An acidic patch and a greasy one ask different things of a binder. This site on the cyanobacterial endoribonuclease YbeY has both, with carboxylates set beside aromatic rings and a hydrophobic loop, so a partner must cover nonpolar surface without stranding charges.

Target sequence: MLELDCTGDLVDHALVNLPWQDWLTYWLTDLKPPLAPSYELGLRLTDDGEIQALNRDYRGQDVPTDVLAFSALEVGVPWVADAPLFLGDIVISVPTAQRQAAPGALTNELAWLAAHGLLHLLGWDHPDAPRLTQMLAKQEALLKQIGLGAPESYCE

The starting design is a 67-residue minibinder that meets the site with its helix and first strand.

Starting sequence: RKYKSVRVEVLELKEIDGSGIWDAYLEIYLEDDDGEEEEVYVEKENLTKKEAKEFRREQVWLIAALL

Folding the sequences together gives this model.
């Protein structure tokens, strides 16, 4: 159903070995993506330096950030019949996630950010407060599917 | 130079006969403010799977930056 390319050569390998395949498959199934025989996406766990360079080079913002999402659907990549549908890439800064997470809650924060990225790959956006509220509520529901809740830091 | 729009016609990865060797293809049309279209076609051959996926990732990111 999902071909996941998870990489993280600049961070603790244990984080790359989290059950991302299962989590993203659950979430993708719930989100009802465009119909295709299978899906592809990339997940990269990285450091502040790399994500800052990506944010600068591709988003015009020379600052670190917690998550970047690059949607293949948004840019209009055509789907080839009977091929996997490429959704795009999610990039997460582990050091930024660590700073945002409550003590001992790094995994929860990483899952939160990955869910956020997946929603963006599928065309969700939060240009105003009502849509941000809807998106955050969906992220919480996705985390509950894997036995987690919204991170404490997100609550204000 | 900014473009008014970008249309992606092809962005594909193809493995050659199950060999572990991959080719990658991009075809896009760029429309400027005067309505004139420019075609950009890129073909990369003899890639590993990792290199082909990196090509696809970079094209998505570059196209997103143009919008």
């Amino acid at each position: 159903m999902l071909e996941l390319d998870c990489t993280g050569d600049l961070v603790d390998h244990a984080l790359v070995n989290l059950p991302w395949q299962d989590w993203l498959t659950y979430w993708l199934t719930d989100l009802k993506p465009p119909l295709a025989p299978s899906y592809e996406l990339g997940l990269r766990l990285t450091d502040d330096g790399e994500i800052q360079a990506l944010n600068r080079d591709y988003r015009g913002q020379d600052v670190p950030t917690d998550v970047l999402a690059f949607s293949a659907l948004e840019v209009g990549v055509p789907w080839v019949a009977d091929a996997p549908l490429f959704l795009g890439d999610i990039v997460i800064s582990v050091p930024t996630a660590q700073r945002q997470a409550a003590p001992g809650a790094l995994t929860n924060e990483l899952a939160w950010l990955a869910a956020h990225g997946l929603l963006h790959l599928l065309g969700w956006d939060h240009p105003d407060a009502p849509r941000l509220t809807q998106m955050l509520a969906k992220q919480e529901a996705l985390l509950k599917q894997i036995g987690l809740g919204a991170p404490e830091s997100y609550c204000e | 130079r900014k473009y008014k729009s970008v249309r992606v016609e092809v962005l594909e990865l193809k493995e050659i006969d199950g060999s572990g060797i991959w080719d990658a293809y991009l075809e896009i049309y760029l429309e400027d403010d005067d309505g004139e279209e420019e075609e950009v076609y890129v073909e990369k051959e003899n890639l590993t799977k990792k290199e082909a996926k990196e090509f696809r990732r970079e094209q998505v990111w570059l196209i997103a930056a143009l919008l």

Every structure and binding effect described here is a computational prediction, not a measurement. Each round alters the parent, the best design so far, and changes always refer to binder positions.

## Round 1: W61R

Binder Trp61 lies against target Leu54, Tyr58, Phe70, Asp89 and Val91. Were the binder to take on W61R, the predicted result would be improved binding. Arg61 still touches both aromatic rings and forms a salt bridge with Asp89, while binder Arg57 gains one with target Asp5. Arginine probably suits this mixed pocket because its aliphatic stem covers the rings while its tip pairs with the acid. This variant becomes the parent.

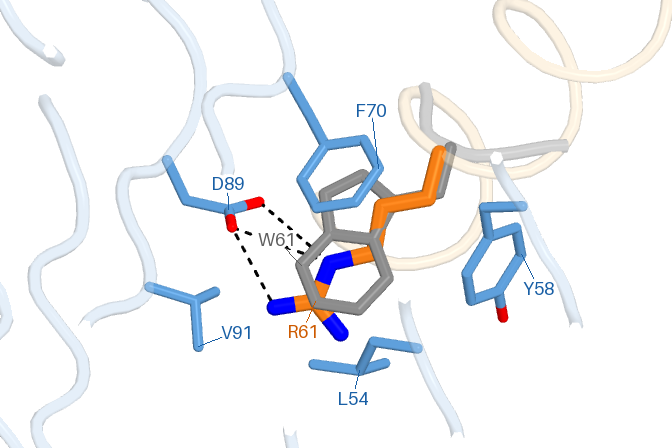
W61R beside target Leu54, Tyr58, Phe70, Asp89 and Val91, with the old side chain gray, the new one orange and target residues blue. These views use one predicted model apiece and draw its polar contacts as dashes; the discussion ignores those that don't recur across predictions.

## Round 2: V10E+V60E+A64V

Binder Val60 rests on target Phe70, Ala72 and Phe86, while Val10 grazes target Pro78 and Ala64 grazes target Val75. Owing to these changes, the modelled complex weakens sharply. Val64 presses against Val75, but Glu60 loses Phe70, and the strand releases target Gly76 and Val80. Burying a carboxylate among nonpolar residues is a likely cost, though it is not isolated here.

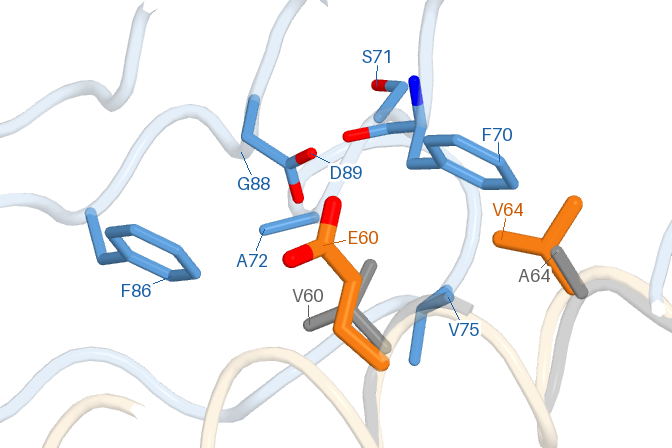
V60E and A64V near target Phe70, Ala72, Val75 and Phe86.

## Round 3: L62I

Binder Leu62 leans on target Tyr58. L62I is predicted to be affinity-neutral, and the parent stays. Ile62 only brushes the ring, suggesting that this contact contributes little.

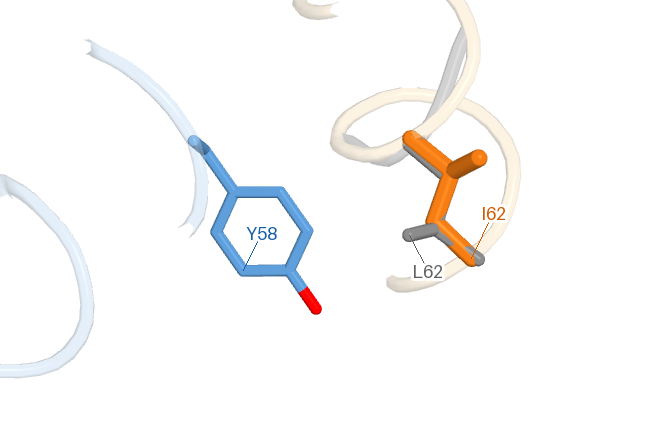
L62I beside target Tyr58.

## Round 4: E9Q+R56K+R57H

Binder Glu9 skims target Pro78, Arg56 meets target Glu40 and Phe86, and Arg57 meets target Asp5 and Asp89. Should these changes be made, predicted recognition deteriorates severely. Gln9 and Lys56 keep the old contacts. His57 touches Phe86 and Asp89 but drops the Asp5 bridge, and binder Lys49 and Lys53 both lose target Glu3. Thinner charge pairing is a plausible cause.

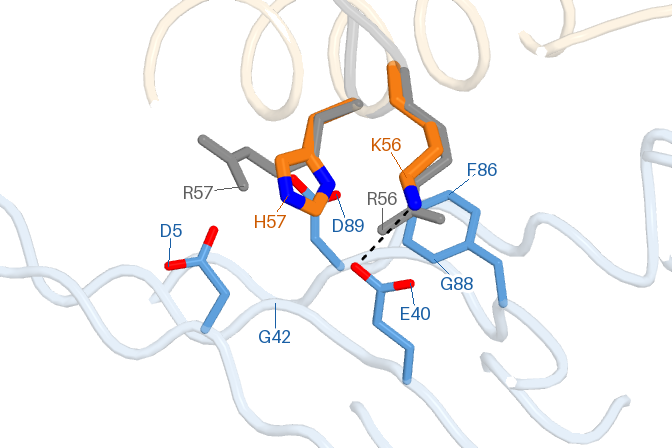
R56K and R57H near target Asp5, Glu40, Phe86 and Asp89.

## Round 5: K50Q

Binder Lys50 has no lasting target contact. Were it replaced through K50Q, the expected result would be essentially unchanged binding. Gln50 also stays clear, and although binder Lys53 picks up target Asp5, the parent is retained.

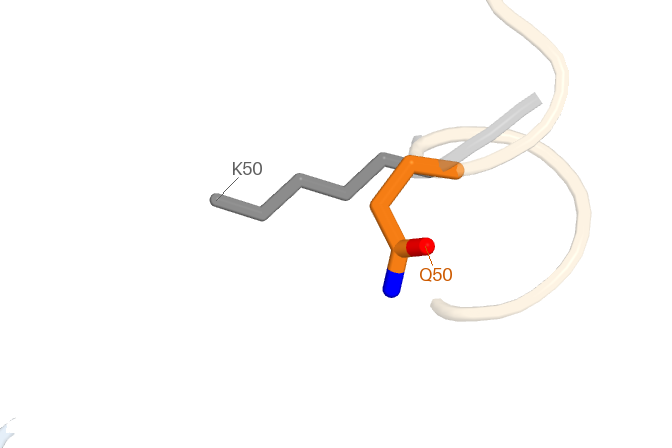
K50Q, with no target residue close enough to draw.

## Round 6: E58D+L62R+A65L

Binder Leu62 and Ala65 sit against target Tyr58, which binder Glu58 just reaches. With these changes, the modelled complex holds about as before. Leu65 keeps the ring, Arg62 grazes it, Asp58 withdraws, and binder Arg57 loses target Asp5. This edge seems tolerant, and that bridge may be dispensable by itself. The parent stays.

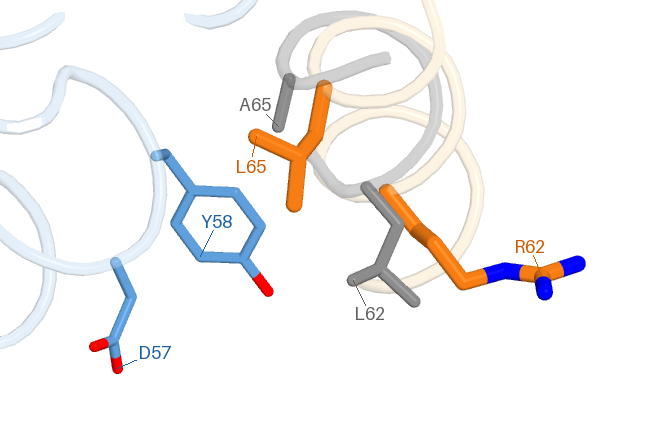
L62R and A65L near target Asp57 and Tyr58.

## Round 7: R57T+V60L+L62D

Binder Arg57 meets target Asp5 and Asp89, Val60 sits by the target's phenylalanines, and Leu62 touches target Tyr58. The variant is predicted to be affinity-reducing. Leu60 reaches further, to target Val75 and Gly88, but Thr57 loses the Asp5 bridge. Binder positions 61, 62 and 65 come off Tyr58 as Ala64 moves onto it. Extra bulk may shift the helix, and removing a positive charge while adding a negative one probably suits this acidic site poorly.

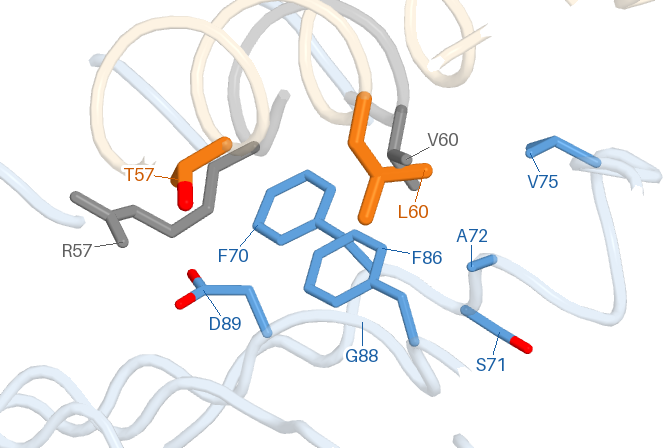
R57T and V60L near target Phe70, Ala72, Val75, Phe86, Gly88 and Asp89.

## Round 8: D17N

Binder Asp17 occupies a loop with no steady hold on the target. Should D17N be made, predicted recognition continues much as it was. Asn17 likewise makes no contact, and the change is not kept.

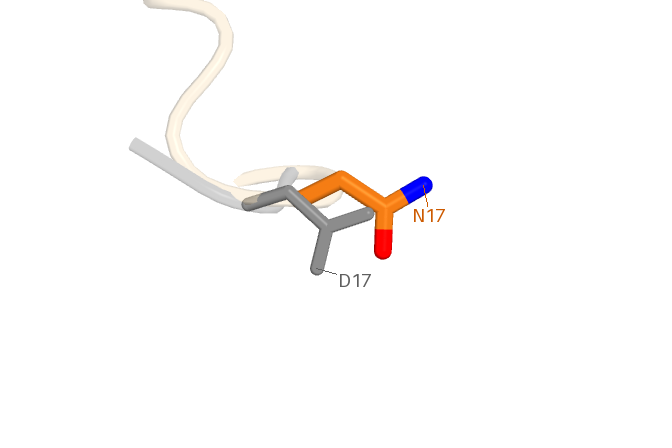
D17N, with no target residue within drawing range.

## Round 9: R56H+R61W+L62V

Binder Arg56 bridges to target Glu40, Arg61 bridges to target Asp89, and Leu62 touches target Tyr58. Were the binder to adopt these changes, the predicted result would be a large loss of binding. The complex has no reliable modelled arrangement, so new contacts cannot be read. Removing both arginines plausibly compounds the cost of undoing round 1.

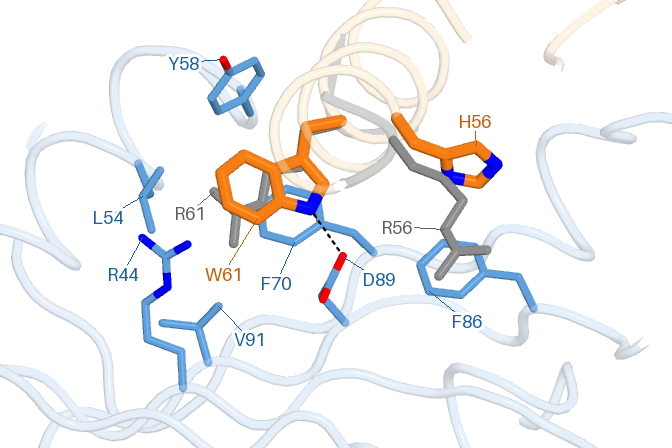
R56H and R61W near target Leu54, Tyr58, Phe70, Phe86 and Asp89.

## Round 10: V8I

Binder Val8 lies along target Gly76, Val77 and Pro78. With V8I, the modelled complex stays about as strong. Ile8 trades Gly76 for target Val75, apparently an even exchange, so the parent keeps valine.

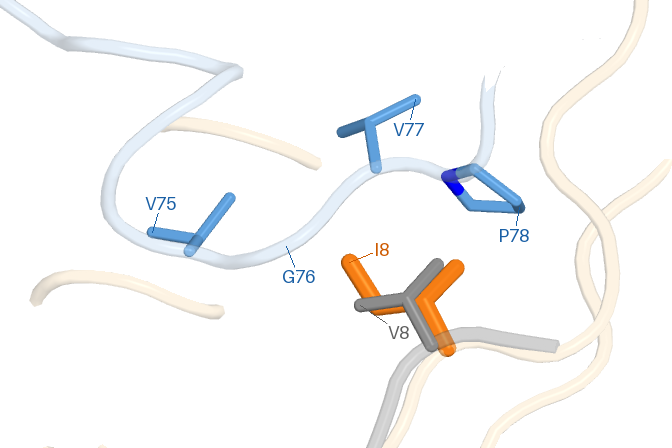
V8I beside target Val75, Gly76, Val77 and Pro78.

## Round 11: R57N+R61V+I63L

Binder Arg57 and Arg61 pair with target Asp5 and Asp89 respectively, and Ile63 touches target Val75. This variant is predicted to be strongly affinity-reducing. Val61 retains target Tyr58 and Phe70, and Leu63 retains Val75, but both salt bridges vanish. The strand shifts, gaining a backbone hydrogen bond to Val75 while losing target Gly76, Val77 and Val80. Nonpolar contact seemingly cannot replace the arginines' charge.

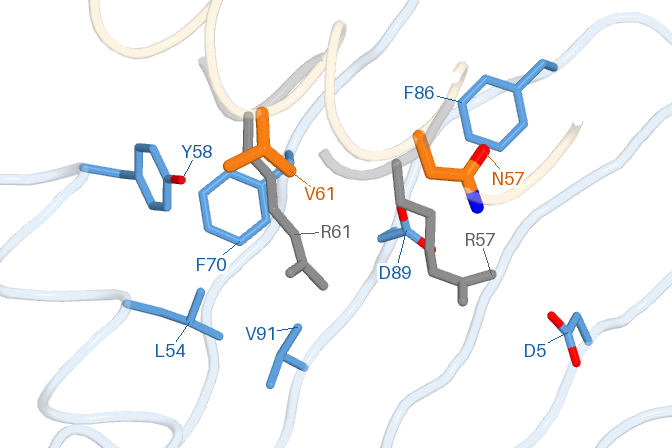
R57N and R61V near target Asp5, Tyr58, Phe70, Phe86 and Asp89.

## Round 12: V10A+D34S+A64S

Binder Val10 and Ala64 lightly touch target Pro78 and Val75 respectively, while Asp34 has no steady contact. Should these changes be made, predicted recognition improves. Ser64 forms a hydrogen bond with target Arg59, and binder Glu58 gains one with target Tyr58. Ala10 and Ser34 add no contacts. The new bonds may explain the gain, as may one less negative charge facing an acidic target, but no change is isolated. All three pass into the new parent.

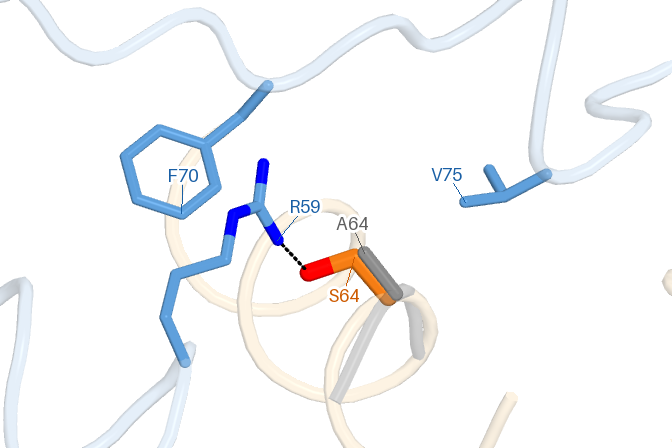
A64S near target Arg59, Phe70 and Val75.

## Round 13: R7K+V42I+K50Q

Binder Arg7, Val42 and Lys50 all lack steady target contacts. Were the binder to take on these changes, the predicted result would be no real change in binding. Only Gln50 comes near the target, skimming Asp5, as might be expected of mild substitutions away from the interface. The parent stays.

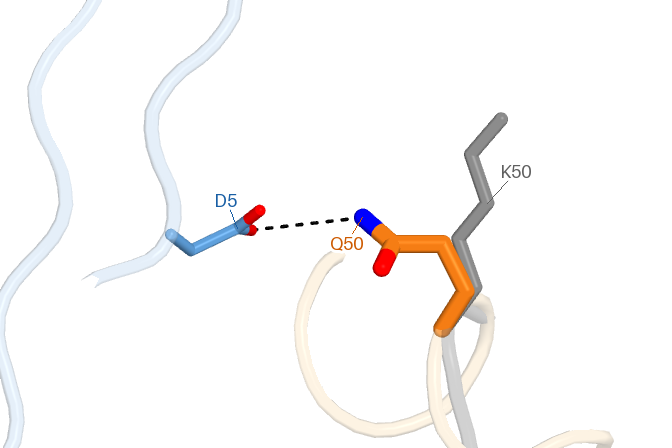
K50Q near target Asp5.

## Round 14: L11W+E12I+E58L

Binder Leu11 touches target Val77, Glu12 rests on target Val80, and Glu58 hydrogen-bonds to target Tyr58. Owing to these changes, the modelled complex weakens greatly. Trp11 keeps Val77, but Ile12 leaves Val80, Leu58 cannot make the hydrogen bond, and binder Arg61 slips off target Leu54. Greasier side chains seem no substitute for fit, though the blame cannot be divided.

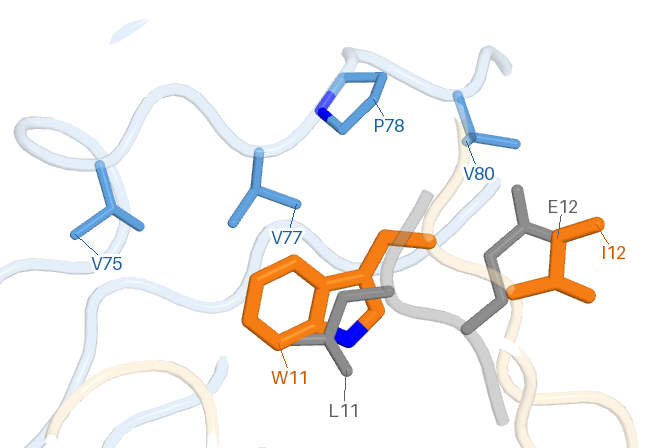
L11W and E12I near target Val75, Val77, Pro78 and Val80.

## Round 15: V8I+K49Y+S64D

Binder Val8 lines the target's loop, Lys49 pairs with target Glu3, and Ser64 bonds to target Arg59. The combination is predicted to be affinity-reducing. Ile8 adds target Val75, Tyr49 hydrogen-bonds to target Glu3 and Glu40, and Asp64 bridges to Arg59 while touching Val75. However, the Lys49 salt bridge and binder Glu58's hydrogen bond are gone. Since V8I alone was neutral in an earlier parent, suspicion falls on the other two, which both make the binder more negative.

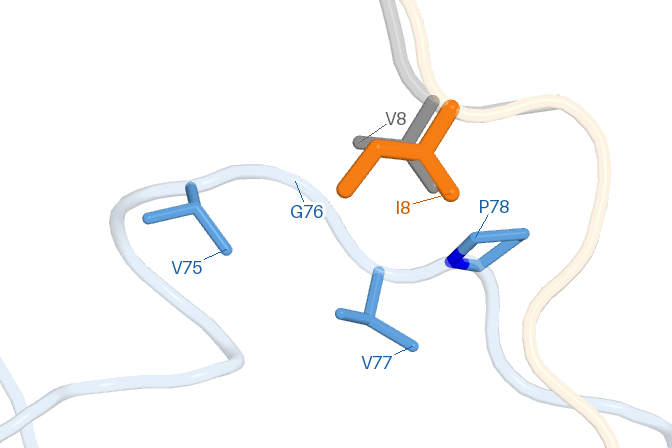
V8I against target Val75, Gly76, Val77 and Pro78.

## Round 16: L11P

Binder Leu11 sits against target Val77. Should L11P be made, predicted recognition deteriorates markedly. Pro11 touches Val77 and Pro78, yet binder Glu12 loses target Val80 and binder Glu58 loses its bond to target Tyr58. Proline lacks a backbone amide hydrogen and restricts the chain, so it probably distorts the strand.

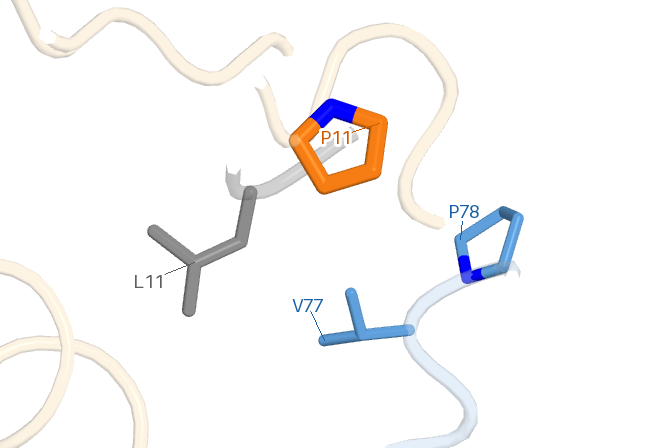
L11P beside target Val77 and Pro78.

## Round 17: A10G+E12H+V60T

Binder Ala10 grazes target Pro78, Glu12 touches target Val80, and Val60 contacts target Phe70, Ala72 and Phe86. Were these changes adopted, the predicted result would be weaker binding. Thr60 loses Phe70, His12 only brushes Val80, and binder Glu58's hydrogen bond disappears, although binder Leu67 gains target Glu74. A hydroxyl in a nonpolar pocket and a flexible glycine in the strand could both contribute.

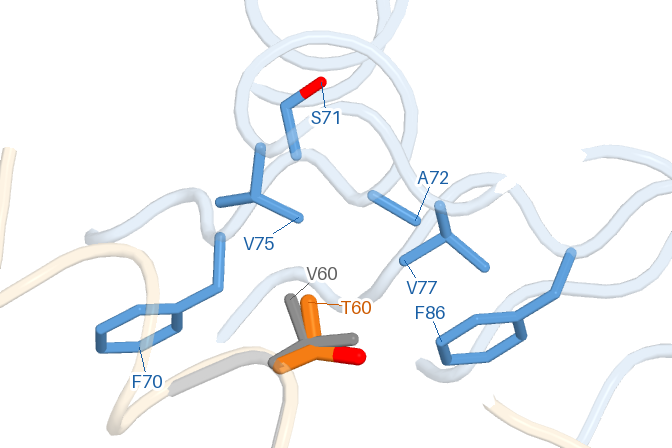
V60T near target Phe70, Ala72, Val75 and Phe86.

## What the predictions favor

The best design is that of round 12, carrying V10A+D34S+W61R+A64S. It is predicted to bind far better than the start, with a confidently modelled interface.

Final sequence: RKYKSVRVEALELKEIDGSGIWDAYLEIYLEDDSGEEEEVYVEKENLTKKEAKEFRREQVRLISALL

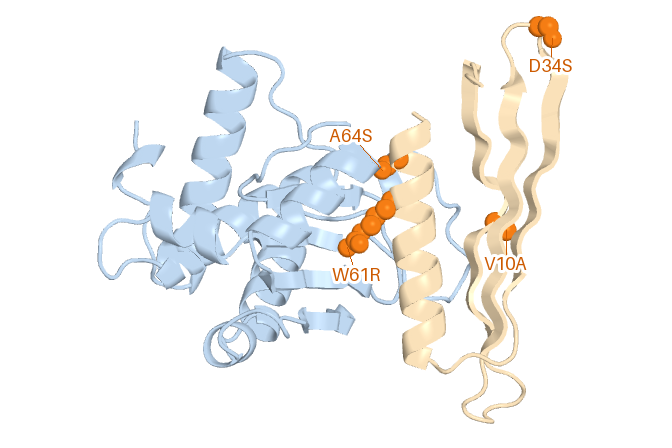
The whole final complex, with the target pale blue, the binder pale orange and side chains that differ from the start as orange spheres.

The predictions favor a helix that presents positive charge to the target's acids: binder Lys49 and Lys53 toward Glu3 and Asp5, Arg56 toward Glu40, and Arg57 beside Asp89. The clearest evidence is for binder Arg61, which covers target Leu54, Tyr58 and Phe70 while pairing with Asp89.

Binder position 60 appears to want a compact nonpolar side chain against target Phe70, Ala72 and Phe86. Glutamate, leucine and threonine all fare worse than valine, though always alongside other changes. Hydrogen bonds from binder Ser64 to target Arg59 and from binder Glu58 to target Tyr58 accompany the best design. The target's loop from Gly76 to Val80 takes an undistorted strand, with valine or isoleucine at binder position 8, leucine at 11 and glutamate at 12, while binder Ile63 and Leu67 cover target Val75.

Binder positions 17, 50 and 62 tolerate mild substitutions. The predictions disfavor proline at position 11 and, less directly, stripping the helix of its positive charges, placing a polar group at position 60, or adding bulk merely to touch more of the target.